# Substitutions in a minibinder against a bacterial AMIN domain-containing protein

The target, a bacterial AMIN domain-containing protein or possibly one domain of it: MRSLIFAIFLFLLQGNANAQNLMNAHIRKLQGRKTAVFLDKGIFHNGPVKISSMLSSLRHNYDKSRKRERIVFDFSSDQIPKVYGLISQSEKKIYIDFFNTELKGNVKTSGYSRFVESVNFFPWNDGSVSVELTFKEKIFADLFYLNGPGRLVLDVKGSSVL

The starting binder, 92 residues long: MSFEELSEEEFEEFKEIVKEILKNPNAGWNELFQIKDILIAAYGNEEYFEELADLYVEAAKSLDIRRKYRVAAVLFELSEELGIEFSLEIFE

Predicted complex (target, then binder):
């Protein structure tokens, strides 16, 4: 029996939970294919991955017919490294943290971006690279990975047309 | 059974380490995962674990969204390692 979960959970259910409350988050494991489920918030990750890699480029492609921008992070490894990230529609941002990943000195950015205002890269001494995507408007995102070589793909739609 | 359980002195030291990490705006993933290791070490004492977990969650409520997300990721890693579940919500 998982006594701590049940103690915390039972405490919350008994209506005395506000001091003990854990805020619920949508946490999603990345898939190896697009899912066509566009999210406005939540945490994404790829589970326990122990791969060293280099983030080498960022590519944009806007598809007018689908009204969708595809953003691709390219890696030197065959699979993507460990990742955590956050979709924050209210801030118009996506935060991404890649683990055991070096940032290529001149990360090449290419292609037309419809929705991205800025991209900031932050290499850290702990062997991680943080990426902060800022968008021109509130967005929805479908995120997945590809192999051979490793690529993280963000399919982004704007919310302003509605 | 002194060697497998935290002493009160060790527990107070753990509390101070957690507080210092969460106050440090330059704390990275390594420091946050140190908090996970602390919580795992405390898991054998329900009262200590609950107090440390509560300290961690309460301190996170005042953080910006990016740091809250990292705290939530650490709790998710903890939940996977211990086989326990937390409910988390990131305020927008």
């Amino acid at each position: 029996m998982r006594s701590l979960i049940f103690a915390i959970f039972l405490f919350l259910l008994q209506g005395n939970a506000n001091a003990q409350n854990l805020m619920n988050a949508h946490i999603r494991k990345l898939q190896g294919r697009k899912t066509a489920v566009f999210l406005d918030k939540g945490i994404f990750h790829n589970g326990p991955v122990k791969i060293s890699s280099m983030l080498s480029s960022l590519r944009h492609n806007y598809d007018k017919s689908r009204k969708r921008e595809r953003i691709v992070f390219d890696f030197s490894s065959d699979q993507i490294p460990k990742v955590y990230g956050l979709i924050s529609q209210s801030e118009k941002k996506i935060y991404i943290d890649f683990f055991n990943t070096e940032l290529k000195g001149n990360v090449k950015t290419s292609g037309y971006s419809r929705f991205v205002e800025s991209v900031n890269f932050f290499p850290w001494n702990d062997g991680s690279v943080s990426v902060e995507l800022t968008f021109k408007e509130k967005i929805f995102a479908d995120l997945f990975y590809l192999n051979g070589p490793g690529r993280l793909v963000l399919d982004v739609k704007g919310s302003s047309v509605l | 059974m002194s060697f497998e359980e935290l002493s009160e002195e060790e527990f107070e030291e753990f509390k101070e380490i957690v507080k210092e990490i969460l106050k440090n705006p330059n704390a990275g993933w390594n420091e946050l995962f140190q908090i996970k290791d602390i919580l795992i070490a405390a898991y054998g004492n329900e009262e200590y674990f609950e107090e440390l977990a509560d300290l961690y969650v309460e301190a996170a409520k005042s953080l910006d969204i990016r740091r809250k997300y990292r705290v939530a990721a650490v709790l998710f890693e903890l939940s996977e390692e211990l086989g326990i579940e937390f409910s988390l919500e990131i305020f927008e």

The site lies mostly on target strands, where Ile27, Ile43, Tyr84, Leu86 and Phe99 offer nonpolar surface alongside charged Lys82 and Asp97. The starting binder meets it mainly with helix 4, while helix 2 reaches the target loop containing Asp126.

All structures here are computer models, and every effect on binding is predicted from them rather than measured. Each variant is made from the best design so far, called the parent, and compared with it.

## I35V

What happens when I35V shortens a side chain in binder helix 2?

Predicted binding is about the same, and the parent stays. Neither isoleucine nor valine keeps steady contact with the target here. The binder shifts, bringing its Leu88 against target Ile27, to no evident benefit.

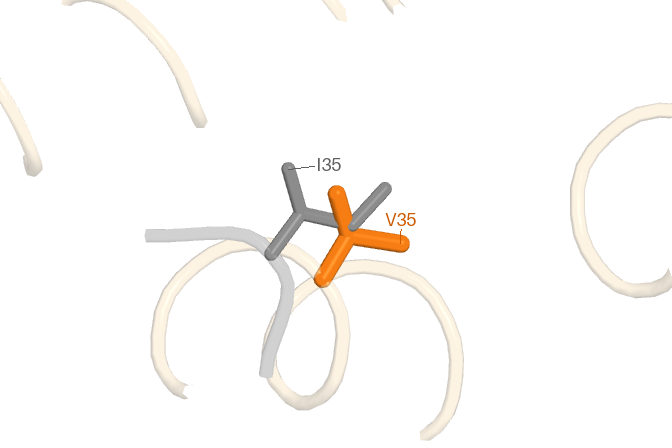
I35V, with the old side chain gray and the new one orange; target residues, blue in these close-ups, are too distant to appear. Throughout, dashed lines are the polar contacts of just the one model drawn; the text goes by what most predictions agree on, which may be fewer bonds.

## W29R, F76L and S87T

How does the binder fare with W29R in helix 2, F76L in helix 4 and S87T in a loop?

It greatly underperforms in silico and is dropped. In the parent, Trp29 rests against target Tyr84, Asp97 and Phe99 and hydrogen-bonds to Asp97. Binder Phe76 meets target Ile27, His45 and Tyr84, while Ser87 has no steady partner. The variant cannot be placed reliably, so its contacts are unknown. Losing the aromatic rings is a plausible cause, but no substitution can be singled out.

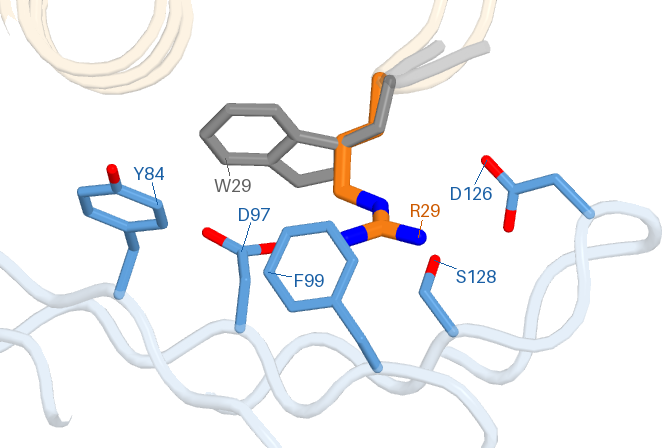
W29R, laid onto the parent's pose, with target Tyr84, Asp97, Phe99 and Asp126.

## W29K

What does W29K do on its own?

The variant is predicted to bind far more weakly, with no dependable pose, so Trp29 stays. Lysine could in principle pair with target Asp97, but its flexible chain lacks the broad ring that tryptophan sets against the strands. Positive charge appears to be a poor replacement for that shape.

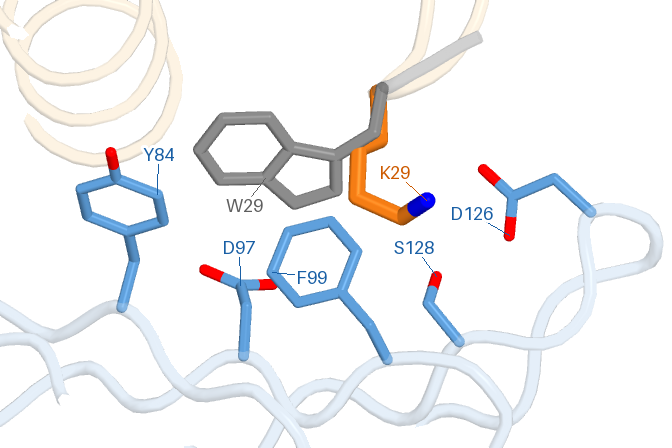
W29K, superimposed on the parent's pose, with target Tyr84, Asp97, Phe99 and Asp126.

## F49A, E58A and E77N

What follows from combining F49A and E58A in helix 3 with E77N in helix 4?

Computed binding is far weaker, the placement is uncertain, and the parent is kept. Of the replaced residues, only Glu77 steadily engages the target, forming a salt bridge with Lys82 and both touching and hydrogen-bonding to Tyr84. Shorter, neutral asparagine cannot make that bridge. This may explain the loss, although the alanines could also affect the binder's own fold.

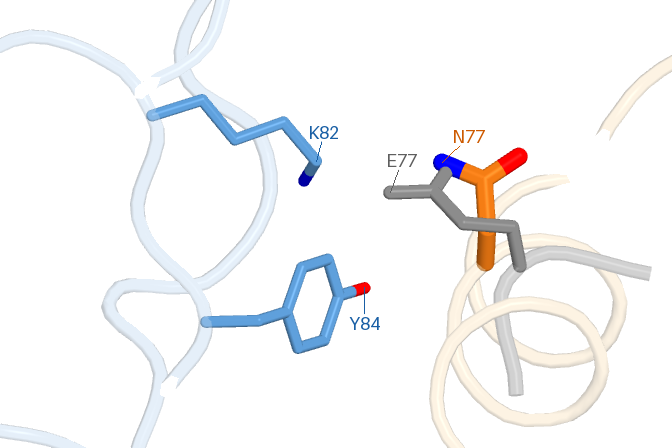
E77N beside target Lys82 and Tyr84.

## E58Q

Does removing a charge from helix 3 with E58Q matter?

The variant ties with the parent in silico and is not retained. The pose moves, but neither side chain has a lasting target contact, suggesting that this charge contributes little.

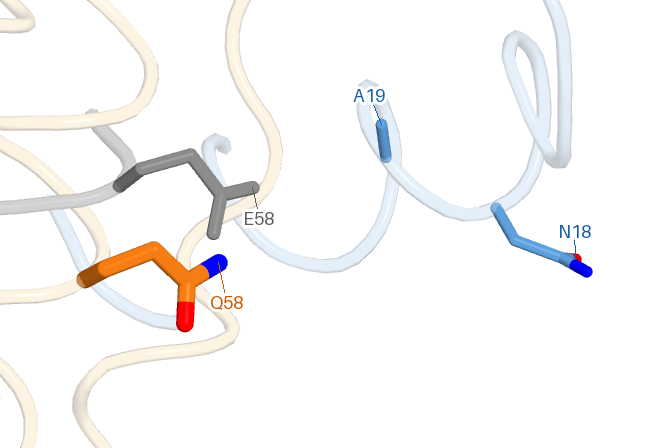
E58Q with target Asn18 and Ala19.

## A73V

What comes of enlarging a helix 4 side chain with A73V?

This variant is predicted to bind more tightly and becomes the parent. Both alanine and valine touch target Tyr84, and valine's extra methyl groups probably cover the ring more fully.

The binder also resettles: its Phe76 gains contact with target Met23, and its Leu88 with Ile27. Meanwhile, binder Trp29 parts from target Tyr84, Phe33 leaves Phe99, and Arg70 loses its salt bridge to Asp97. The benefit may therefore reflect the new pose as well as the local fit.

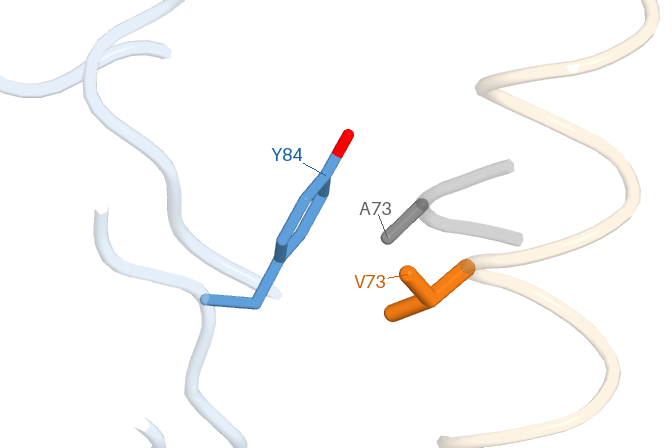
A73V next to target Tyr84.

## G28K, F91L and E92D

How do the loop substitutions G28K, F91L and E92D affect the design?

Together they outperform the parent in silico, and all are carried forward. Binder Gly28 only grazes target Asp126, whereas Lys28 lies against it and hydrogen-bonds to Asn125. At the binder's tail, Leu91 keeps phenylalanine's contact with target Ile43 and adds His26. Asp92 hydrogen-bonds to that histidine, which the longer glutamate hardly reaches.

As the pose adjusts, binder Asn30 gains a backbone hydrogen bond with target Asp126, and binder Arg66 loses a salt bridge with Glu132. A closer fit in either loop could explain the gain, but their shares are not separated.

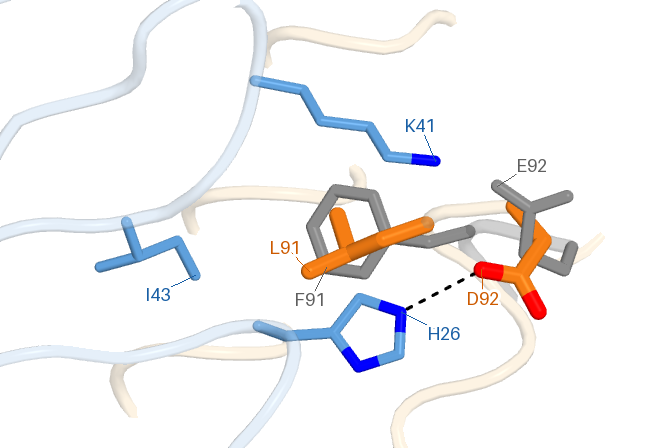
F91L and E92D with target His26, Lys41 and Ile43.

## N30D, Y69H and L91F

What if N30D in helix 2 and Y69H in helix 4 accompany the reversal L91F?

The combination underperforms by a wide margin in silico and is discarded. Binder Asp30 still touches target Asp126, but loses asparagine's backbone hydrogen bond and brings like charges together. His69 remains against target Ile43, Gly85 and Leu86, yet lacks tyrosine's contact with Tyr84 and its hydrogen bonds to Asp97 and the backbone of Tyr84 and Gly85. Phe91 gives up leucine's contacts with target His26 and Ile43.

In the altered pose, binder Ser79 leaves target Met23, while binder Arg66 gains a salt bridge to Asp97. Repulsion, missing hydrogen bonds and a looser tail may all contribute.

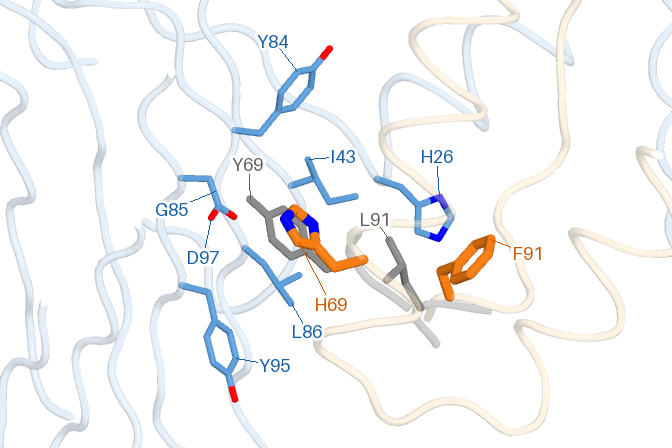
Y69H and L91F with target His26, Ile43, Tyr84, Gly85, Leu86 and Asp97.

## E46N

How does E46N in helix 3 compare?

Predicted affinity holds level, so Glu46 stays. The binder moves, but neither the acid nor the shorter amide engages the target consistently.

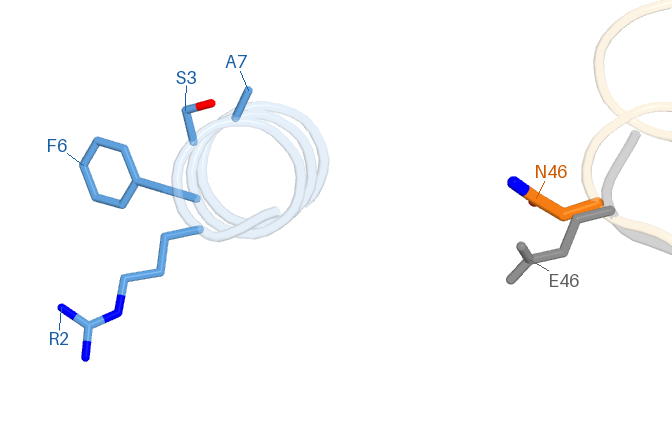
E46N with target Arg2, Ser3, Phe6 and Ala7.

## K61R

What is the effect of K61R, also in helix 3?

In silico it matches the parent, which is retained. The substitution preserves positive charge at a position where neither residue finds a steady target partner.

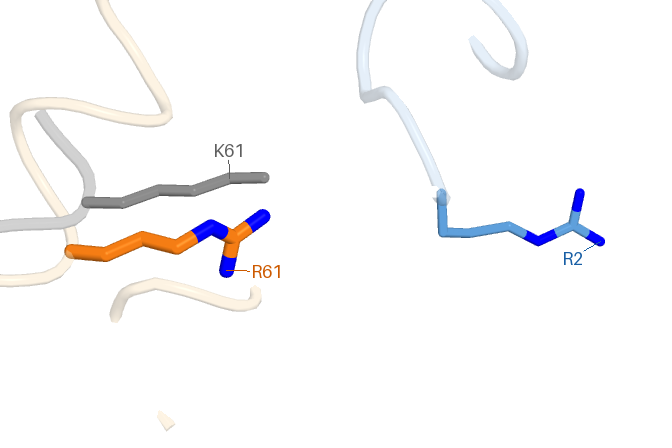
K61R with target Arg2.

## F76H

What happens when F76H puts a more polar ring on helix 4?

Modelled binding is essentially unchanged, and Phe76 stays. Histidine keeps phenylalanine's contacts with target Met23, Ile27, His45 and Tyr84 and adds a hydrogen bond to Tyr84. The cost of taking a polar ring out of water may offset that bond.

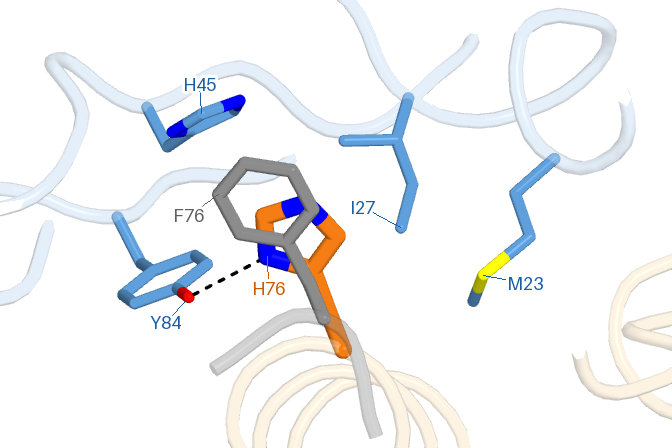
F76H among target Met23, Ile27, His45 and Tyr84.

## I65T

Does introducing a hydroxyl into helix 4 with I65T make a difference?

The prediction is much the same, leaving the parent in place. Threonine, like isoleucine, touches target Glu91. A large hydrophobic side chain seems unnecessary beside this charged residue.

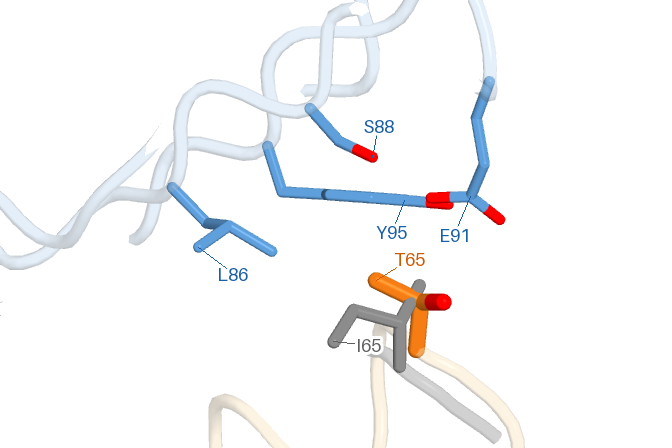
I65T with target Leu86, Ser88, Glu91 and Tyr95.

## K28H

How does the design respond to the loop substitution K28H?

It performs comparably in silico, and Lys28 is kept. Histidine leans on target Trp124 in place of lysine's contacts with Asn125 and Asp126. The pose changes, and binder Trp29 and Asn30 lose their backbone hydrogen bonds with Asp126. The new ring contact may compensate, or those bonds may contribute little.

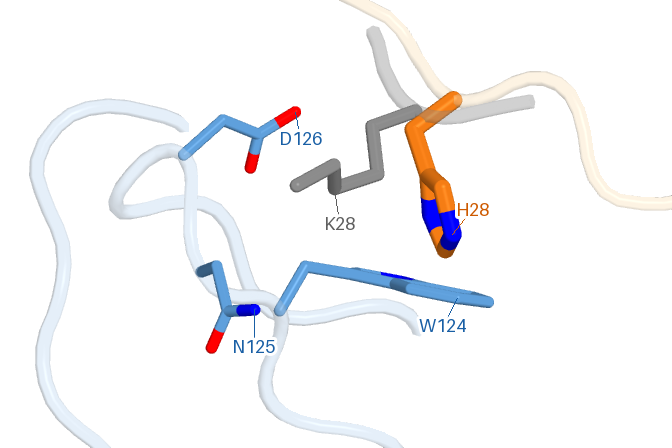
K28H beside target Trp124, Asn125 and Asp126.

## L88M

What does L88M do in the binder's tail?

Expected binding is on a par with the parent's, so Leu88 remains. Both side chains nestle against target Met23, His26 and Ile27 despite a change in pose, suggesting that either hydrophobic shape suits this patch.

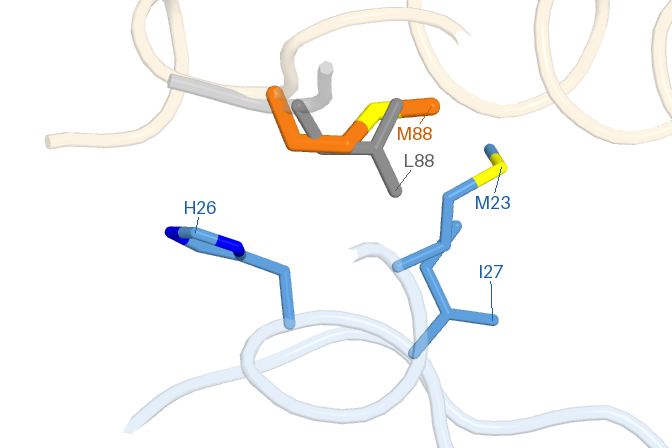
L88M with target Met23, His26 and Ile27.

## I65V

What results from trimming a helix 4 side chain with I65V?

No clear change in binding is predicted, and the parent stands. Valine preserves the contact with target Glu91, as threonine does. Elsewhere, binder Phe49 comes against target Phe9 without apparent advantage.

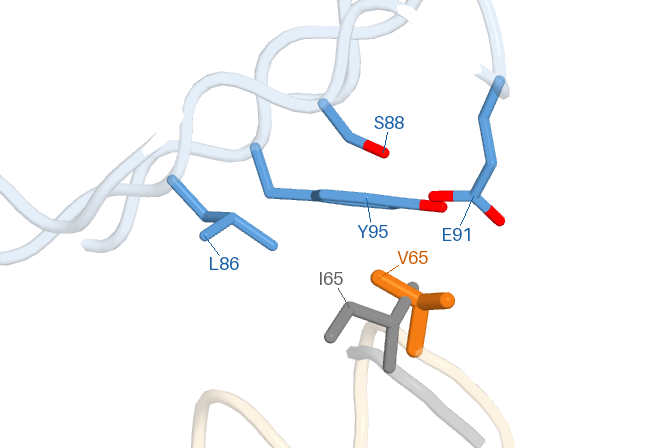
I65V with target Leu86, Ser88, Glu91 and Tyr95.

## N30G, E50V and R66Q

How do N30G, E50V and R66Q, in helices 2, 3 and 4 respectively, act together?

They leave computed binding about where it is and are not adopted. The binder shifts, and Gly30 keeps the backbone hydrogen bond with target Asp126 while losing asparagine's packing there. Neither Glu50 nor Val50 has a steady target contact, and Gln66 touches target Tyr95 as arginine does. The original side chains seem dispensable, although opposing effects could cancel.

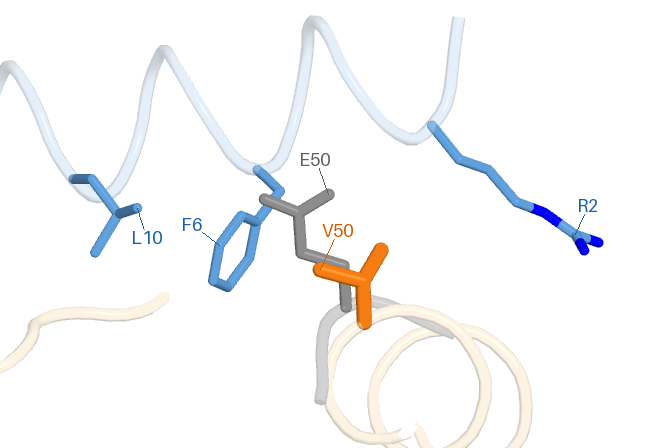
E50V with target Arg2, Phe6 and Leu10.

## The resulting design

The best design overall carries G28K, A73V, F91L and E92D. It far outperforms the starting binder in silico, and its interface is predicted with confidence.

Its sequence: MSFEELSEEEFEEFKEIVKEILKNPNAKWNELFQIKDILIAAYGNEEYFEELADLYVEAAKSLDIRRKYRVAVVLFELSEELGIEFSLEILD

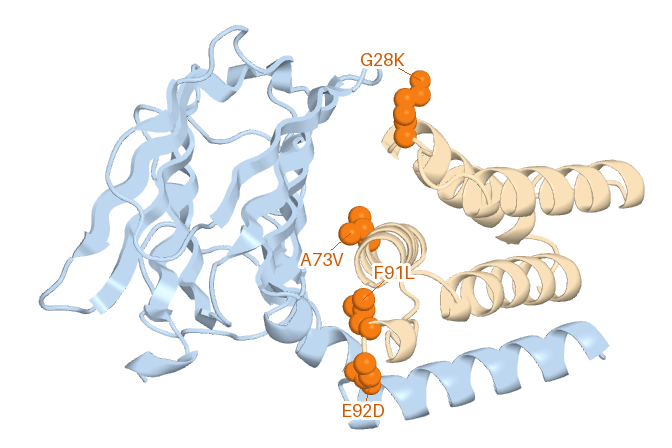
The final complex, with the target pale blue, the binder pale orange and side chains that differ from the start as orange spheres.

## What this target wants from a binder

The predictions favor aromatic and polar contacts centered on target Tyr84 and Asp97. Binder Trp29 and Tyr69 each combine ring packing with a hydrogen bond to Asp97, Val73 supplies compact hydrophobic bulk against Tyr84, and acidic Glu77 pairs with Lys82. Single substitutions support tryptophan over lysine at 29 and valine over alanine at 73, whereas the case for Tyr69 and Glu77 rests on contacts and combined changes.

Around this center, the models accept phenylalanine or histidine at binder position 76, and leucine or methionine at 88, against target Met23 and Ile27. They favor binder Lys28, Leu91 and Asp92 as a group, though histidine serves about as well at 28. Position 65 tolerates smaller side chains, and single changes at 35, 46, 58 and 61 offer no predicted gain.

The predictions argue against trading Trp29 for a flexible positive side chain. With less certainty about individual causes, they also discourage shortening Tyr69, neutralizing Glu77 or placing an acid at binder position 30 beside target Asp126.